# A nanobody against the helical face of sigma-70 region 4

Target, sigma-70 region 4 from Bacillota: MTLQELSQYFKLREQLARDEEILESLKATACPGAQVLTGMPHAPGVRDKVGDLAVEIADMESQIEYLQEKISQEEAKVSVFISTIENDQTRMVFRLRFLRGLAWKEVAAVIGGRNTESGVKSLCYRYLETCNGVTRRDA

Starting nanobody: EVQLQASGGGLVQAGGSLRLSCAASRSISSFDWDGWYRQAPGKQRELVASITSRGYIIYPDSVKGRFAISRDNAENTVYLQMNSLKPEDTAVYYCNTWENAIHEFWGQGTQVTVSS

The predicted pose of the binder on its target:
Amino acid sequence: MTLQELSQYFKLREQLARDEEILESLKATACPGAQVLTGMPHAPGVRDKVGDLAVEIADMESQIEYLQEKISQEEAKVSVFISTIENDQTRMVFRLRFLRGLAWKEVAAVIGGRNTESGVKSLCYRYLETCNGVTRRDA
Amino acid sequence: EVQLQASGGGLVQAGGSLRLSCAASRSISSFDWDGWYRQAPGKQRELVASITSRGYIIYPDSVKGRFAISRDNAENTVYLQMNSLKPEDTAVYYCNTWENAIHEFWGQGTQVTVSS
Repeated sequence: MTLQELSQYFKLREQLARDEEILESLKATACPGAQVLTGMPHAPGVRDKVGDLAVEIADMESQIEYLQEKISQEEAKVSVFISTIENDQTRMVFRLRFLRGLAWKEVAAVIGGRNTESGVKSLCYRYLETCNGVTRRDA
Repeated sequence: EVQLQASGGGLVQAGGSLRLSCAASRSISSFDWDGWYRQAPGKQRELVASITSRGYIIYPDSVKGRFAISRDNAENTVYLQMNSLKPEDTAVYYCNTWENAIHEFWGQGTQVTVSS
């Protein structure tokens, strides 16, 4: 499993958070009391604007449902991979980084002891190299 | 602290069924992960079933269609239904849970033996 694959779960969660903010903004704009239109003769866009917002809301709701399913699938992939890590501290580093989304500095702080930001990051990258780069070993 | 009690193992003939239980000492609704693992003598521990915090269920191909994991929140128990058992399924079975990303709990093993 690659670093890019491990990072996909949290990237999708960030996308979901952005889409949820957009949805809330669209719904607030559709509120009947939020906007005062000046009366214009032949204002042909008013009805179309309300209909366009309804379409945008429905499209965003569909995207959010799709993202929620993808997020569950990616969480499962990352969780299964992490479950295969034998070393207790390595497993904890991966959970904090790739399931909780902590920055490397925060991961080091939670692990504690003599662990540094660069140390926990190096631990992660070296472990991933053993998964991906050991195919040429003569044994 | 959470204590996990695994039970339901035993001796069964090939083709038979067993239901394993993993009873927790408190509510299981806060668990991020519930998993069943097995380890045969001289082999690595392997995952055989899991449920993620979002309710996504995962089985490896070796048991897919034969094993089913479930939760009973009212009984604070996670189950593994094992059907169409094969001698290759002979192992010690362990349940495992994670809470808050950093708290990991394991039950003691329960022996499953499948005779040919």

## The site

The nanobody was modelled against a group of target helices. Its CDR2 lay along the stretch from target I71 to V80, binder W33 covered target S79, V80 and S83, and CDR3 reached a surface where target R91, R95 and R100 mingled with hydrophobic side chains. Residues are numbered sequentially along each chain, without an antibody numbering scheme.

All structures and binding effects described here were computed, and none was measured. Each design made changes to the baseline, the best nanobody up to that point, and was compared with it.

## CDR2 and the neighbouring loops

The first design combined D32L in CDR1 with T52Y and R54W in CDR2, and was predicted to be severely damaging. In the baseline, binder R54 formed a salt bridge with target E75 and a hydrogen bond with target Y9, while the small binder T52 rested on target A76. Tryptophan cannot supply that positive charge, and tyrosine needs far more room than threonine. No reliable pose emerged, and the blame could not be divided among the changes.

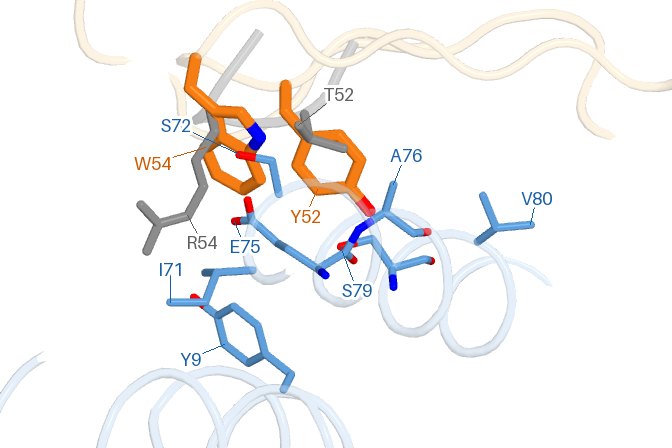
R54W and T52Y overlaid on the baseline pose near target Y9, E75 and A76, with old side chains gray, new ones orange and target residues blue. Throughout, dashed lines are the polar contacts of just the one model drawn; only those that persist from model to model count as bonds in the text.

S53V, Y56H and A101V together were predicted to be damaging. Binder Y56 had lain against target Q73 and A76, and binder A101 against target R100, with its backbone hydrogen-bonded to target R95. A smaller ring at 56 may have covered less surface, or branching at 53 or 101 may have caused crowding, but the pose was too uncertain to tell.

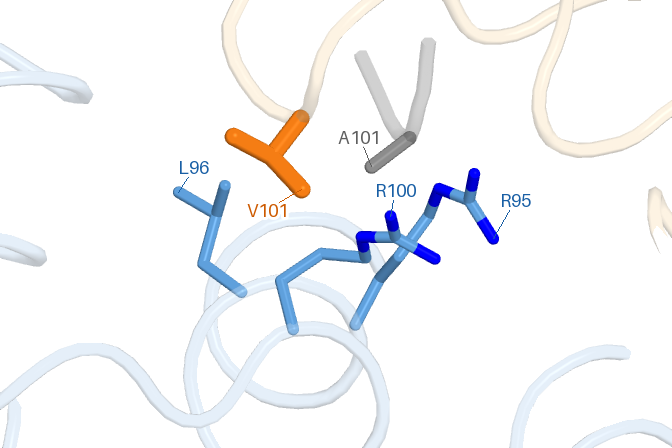
A101V beside target R95, L96 and R100.

R54I alone was predicted to be severely damaging, and left no dependable pose. Isoleucine can offer neither the hydrogen bond to target Y9 nor the salt bridge to target E75. Those interactions, along with packing on target I71 and S72, apparently outweighed arginine's proximity to the like-charged target R13.

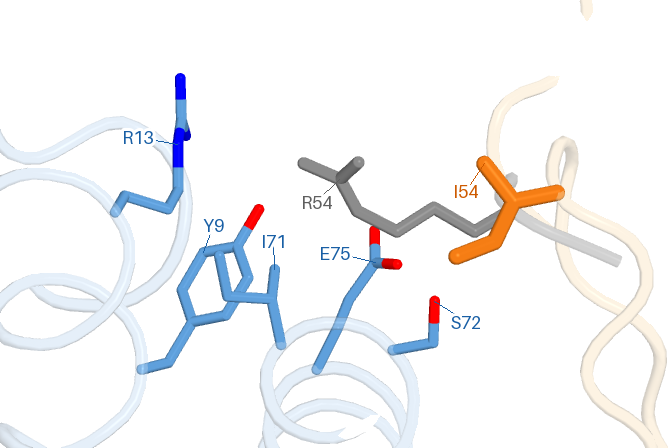
R54I overlaid on the baseline pose among target Y9, R13, I71, S72 and E75.

Damage was also the prediction for S53T. Binder S53 only grazed target E75, and threonine keeps its hydroxyl, yet the complex could no longer be placed with confidence. The contacts did not explain this; the added methyl group may have disturbed the loop next to binder R54.

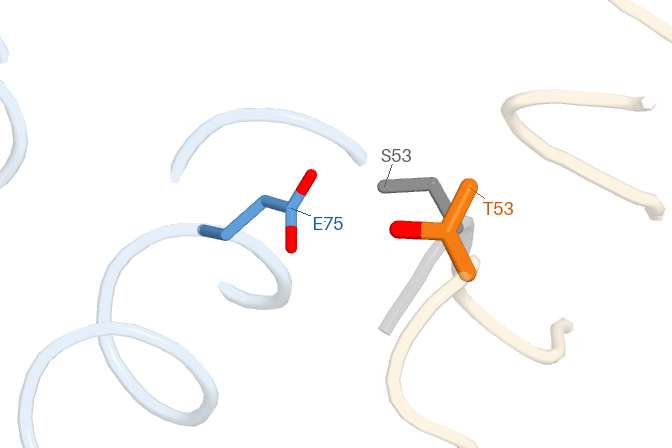
S53T near target E75.

## The aromatic centre and its flanks

The design carrying W33T, I58L and W98Y was predicted to be tolerated. Binder W33 had packed against target S79, V80 and S83, whereas threonine merely brushed E75 and S79. Binder L58 held target A76 and V80 more loosely than isoleucine had. Binder Y98 kept the packing on target R95, gave up I82, and both packed against and hydrogen-bonded to S79.

The pose shifted as well. Binder R54 lost its salt bridge and binder D32 approached the like-charged target E75, while hydrogen bonds appeared from binder R45 to the backbone of target S83 and from binder T52 to target S72. Gains and losses seemed to cancel, and the baseline was kept.

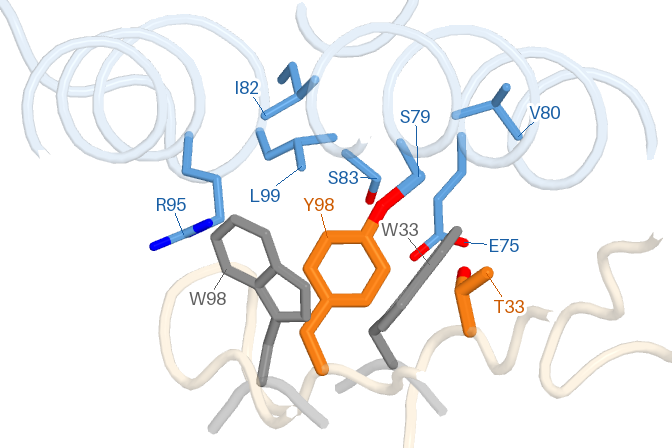
W98Y and W33T with target E75, S79, V80, I82, S83 and R95.

W33Q, R54K and A101D were predicted to be damaging as a set, with no trustworthy pose. Lysine retained the charge at binder position 54 but lacked arginine's broad hydrogen-bonding group. Glutamine removed the ring over target S79, V80 and S83, and any attraction between the new aspartate and target R100 was evidently not enough to compensate.

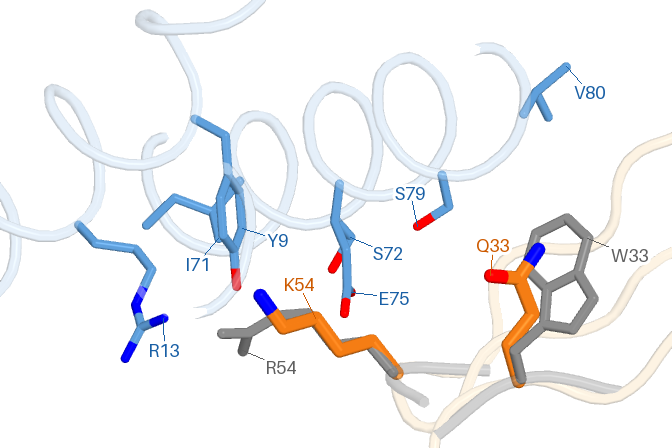
R54K and W33Q overlaid on the baseline pose near target Y9, E75, S79 and V80.

For S53D, Y56R and A101G, the predicted effect was severely damaging. Aspartate put a negative charge at a position bordering target E75, arginine replaced the ring on target Q73 and A76, and glycine removed the methyl group beside target R100. Each was a plausible liability, but no convincing pose was available to distinguish them.

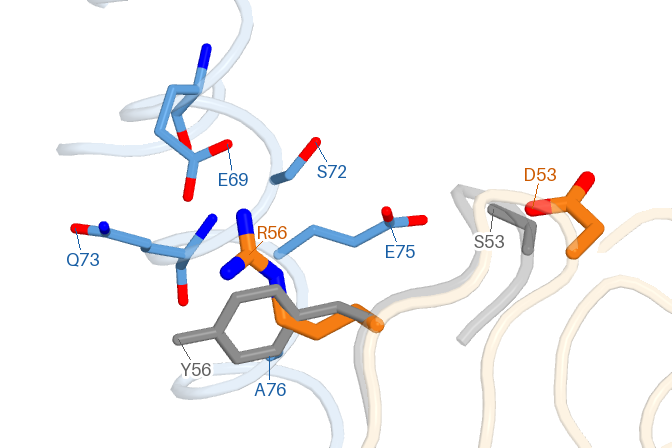
Y56R and S53D overlaid on the baseline pose beside target S72, Q73, E75 and A76.

The combination of T52R, W98D and I102L was likewise predicted to be severely damaging, and its placement was unresolved. Arginine may have been too long for the space over target A76. Aspartate could in principle pair with target R95, but it sacrificed the broad surface that binder W98 laid against that residue and target I82.

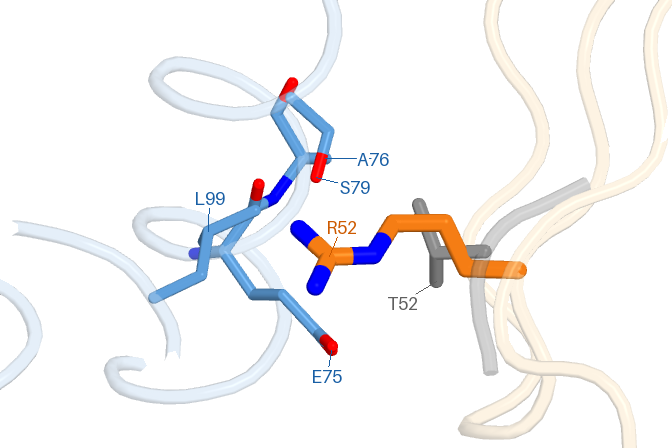
T52R overlaid on the baseline pose near target E75, A76 and S79.

## The charged edges of the site

D32W, a single change in CDR1, was predicted to be severely damaging. Binder D32 made only glancing contact with target R100, yet no credible pose survived its replacement. A small acid may suit this positively charged edge better than a bulky neutral ring does.

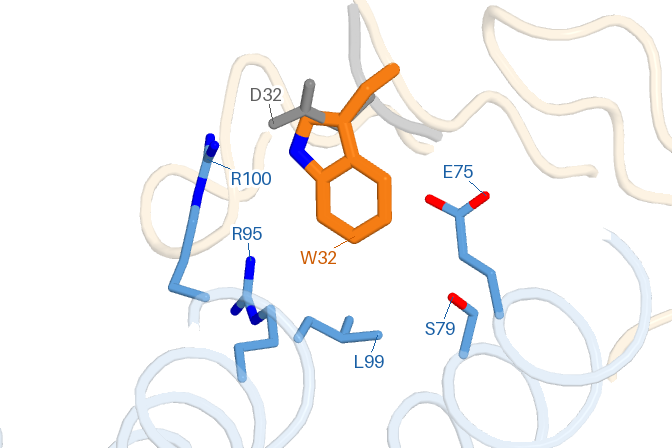
D32W overlaid on the baseline pose near target E75, R95, L99 and R100.

R54F was predicted to be severely damaging too, again without a settled pose. Although phenylalanine might stack with target Y9, it has no polar group for that residue's hydroxyl or for target E75. As with isoleucine, hydrophobic bulk seemed a poor substitute for arginine.

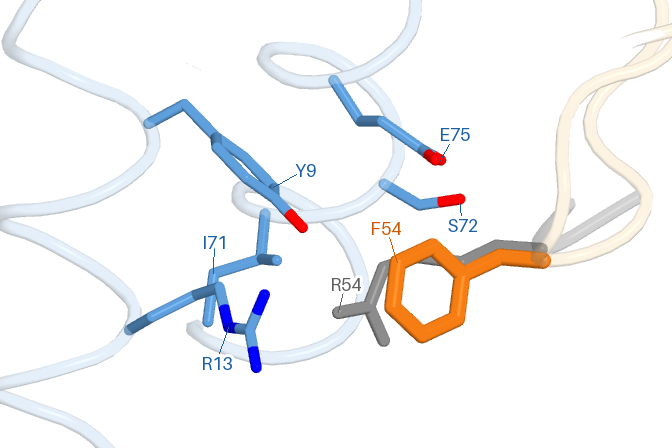
R54F among target Y9, R13, I71, S72 and E75.

In CDR3, I102L was predicted to be tolerated. Leucine preserved the packing on target M92 and added target L96, so this greasy patch appeared to accept either isomer. The extra contact brought no clear benefit, and the change was not adopted. The result did suggest that T52R, W98D or both had caused the earlier loss in their company.

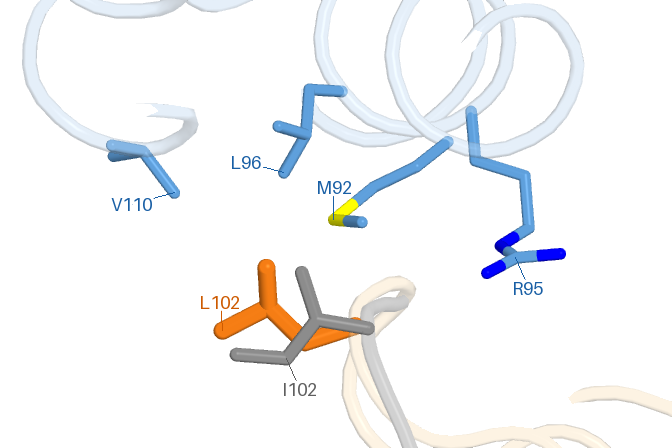
I102L with target M92, R95, L96 and V110.

Together, D32Y, Y56H and W98Y were predicted to be severely damaging, and gave no firm pose. W98Y had been accommodated in another combination, so suspicion leaned toward the loss of the acid near target R100 or the smaller ring on target Q73 and A76.

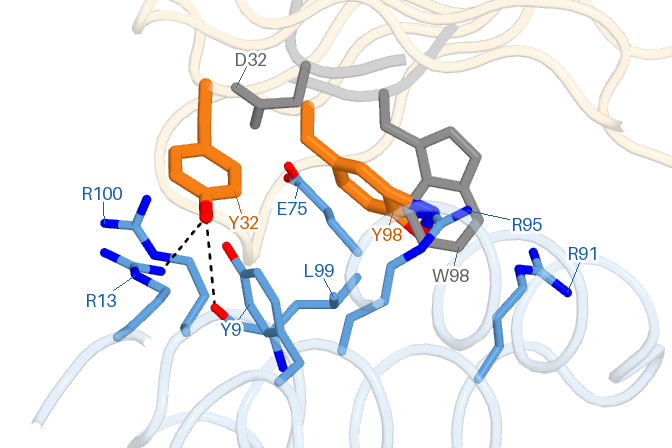
W98Y and D32Y near target E75, R95, L99 and R100.

The prediction for Y56T, W98D and E104Q was severely damaging. Two aromatic packing surfaces disappeared, and neutral glutamine could not reproduce the salt bridges from binder E104 to target R91 and R95. Relief of the repulsion from target D88 apparently did not make up for this, although the uncertain pose left individual costs unknown.

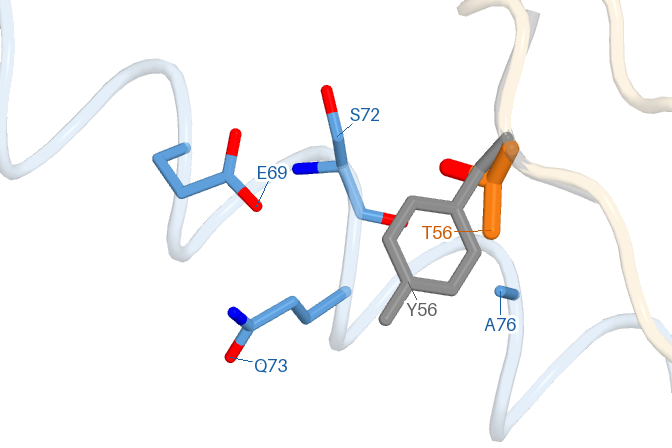
Y56T overlaid on the baseline pose beside target E69, S72, Q73 and A76.

## Around target V80 and the surrounding loops

I58V in CDR2 was predicted to be strongly advantageous. Isoleucine had packed against target A76 and V80, while valine, one carbon shorter, kept only V80. A lost contact does not by itself explain a gain, but the smaller side chain may have let the loop settle more comfortably on the helix. This design became the baseline.

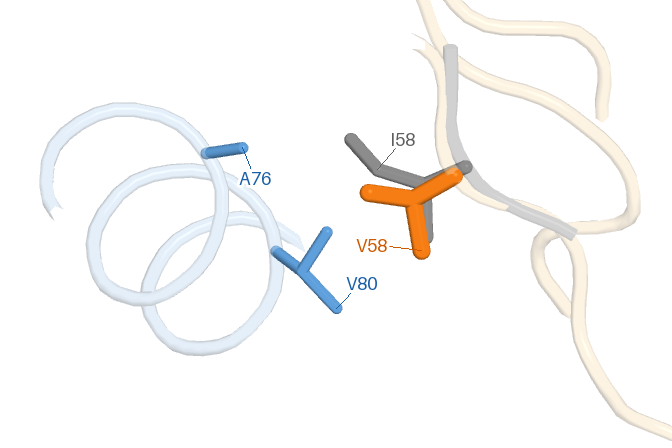
I58V beside target A76 and V80.

Added to that baseline, S50R, N100K and A101L were predicted to be severely damaging, with no well-defined pose. Binder N100 had hydrogen-bonded to target R100, so lysine offered a like charge in place of a partner. Leucine may have overfilled the niche of binder A101 among target R95, L96 and R100, and arginine put a long, charged side chain where serine had skimmed target V80.

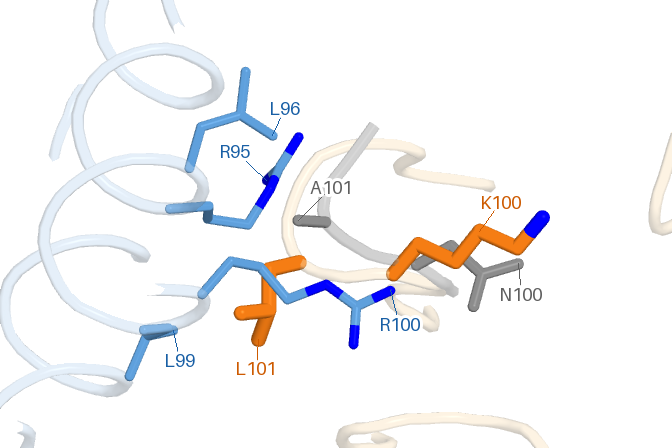
A101L and N100K overlaid on the baseline pose near target R95, L96, L99 and R100.

R54N was predicted to be severely damaging, and this time the model showed what was lost. Asparagine hydrogen-bonded to target E75, but the salt bridge, the hydrogen bond to target Y9 and the packing on target Y9, S72 and E75 all vanished. Binder T52 also stopped packing on target E75. Polarity alone seemed insufficient without arginine's reach and charged head.

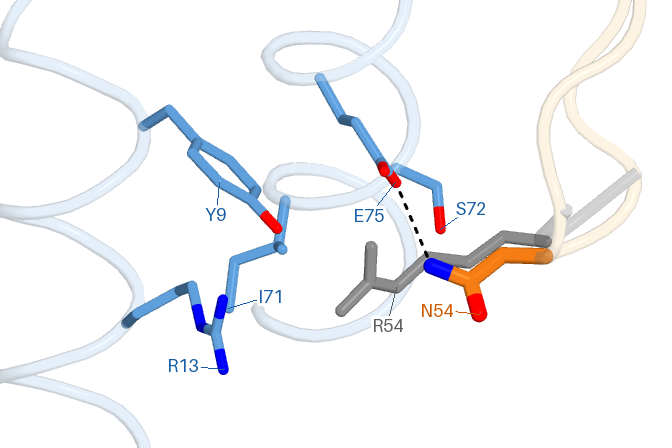
R54N among target Y9, R13, I71, S72 and E75.

D34T, I57P and H103L, one change in each CDR, were jointly predicted to be advantageous and were carried forward. None of these positions touched the target consistently, before or after, so direct contacts did not explain the gain. They adjoined binder W33, Y56, V58, I102 and E104 and may have helped position those residues, but no change could be credited individually.

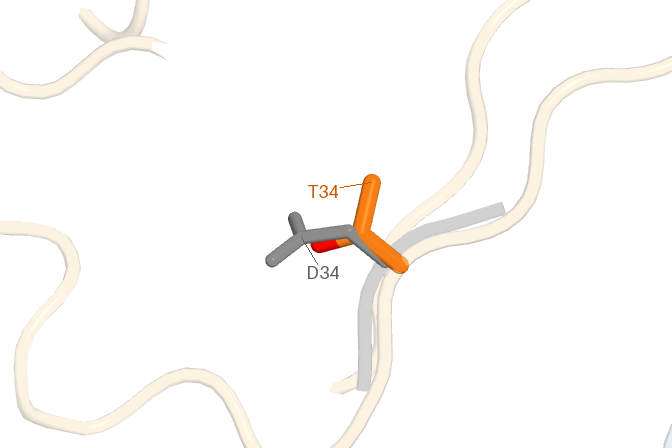
D34T, with no target residue close enough to be drawn.

## The assembled interface

The best design overall carried D34T, I57P, I58V and H103L. It was predicted to be strongly advantageous relative to the starting nanobody, and its interface was modelled with confidence.

Final nanobody: EVQLQASGGGLVQAGGSLRLSCAASRSISSFDWTGWYRQAPGKQRELVASITSRGYPVYPDSVKGRFAISRDNAENTVYLQMNSLKPEDTAVYYCNTWENAILEFWGQGTQVTVSS

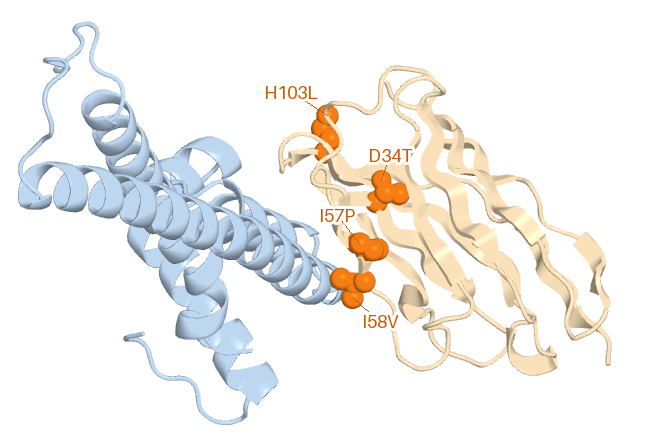
The final complex, with the target pale blue, the binder pale orange and side chains that differ from the start as orange spheres.

The predictions favored a charge-matched binder. Arginine at binder position 54 spanned target Y9 and E75, and isoleucine, phenylalanine and asparagine were each severely damaging there. On the basic side, binder D32 and E104 ended in salt bridges, the first with target R100 and the second with R91 and R95, while binder N100 hydrogen-bonded to target R100.

Between these charges, the favored surface had aromatic rings at binder positions 56 and 98, over target A76 and over I82 and R95 respectively. Binder W33 covered target S79 and S83, though one shifted pose managed without it. Valine at binder position 58 suited target V80, and either isoleucine or leucine at 102 suited target M92.

The predictions argued against replacing binder R54, putting a large neutral residue at 32, or enlarging S53. Less certainly, since the evidence came from combined changes, they favored keeping binder S50, T52 and A101 small and avoiding positive charge opposite target R100.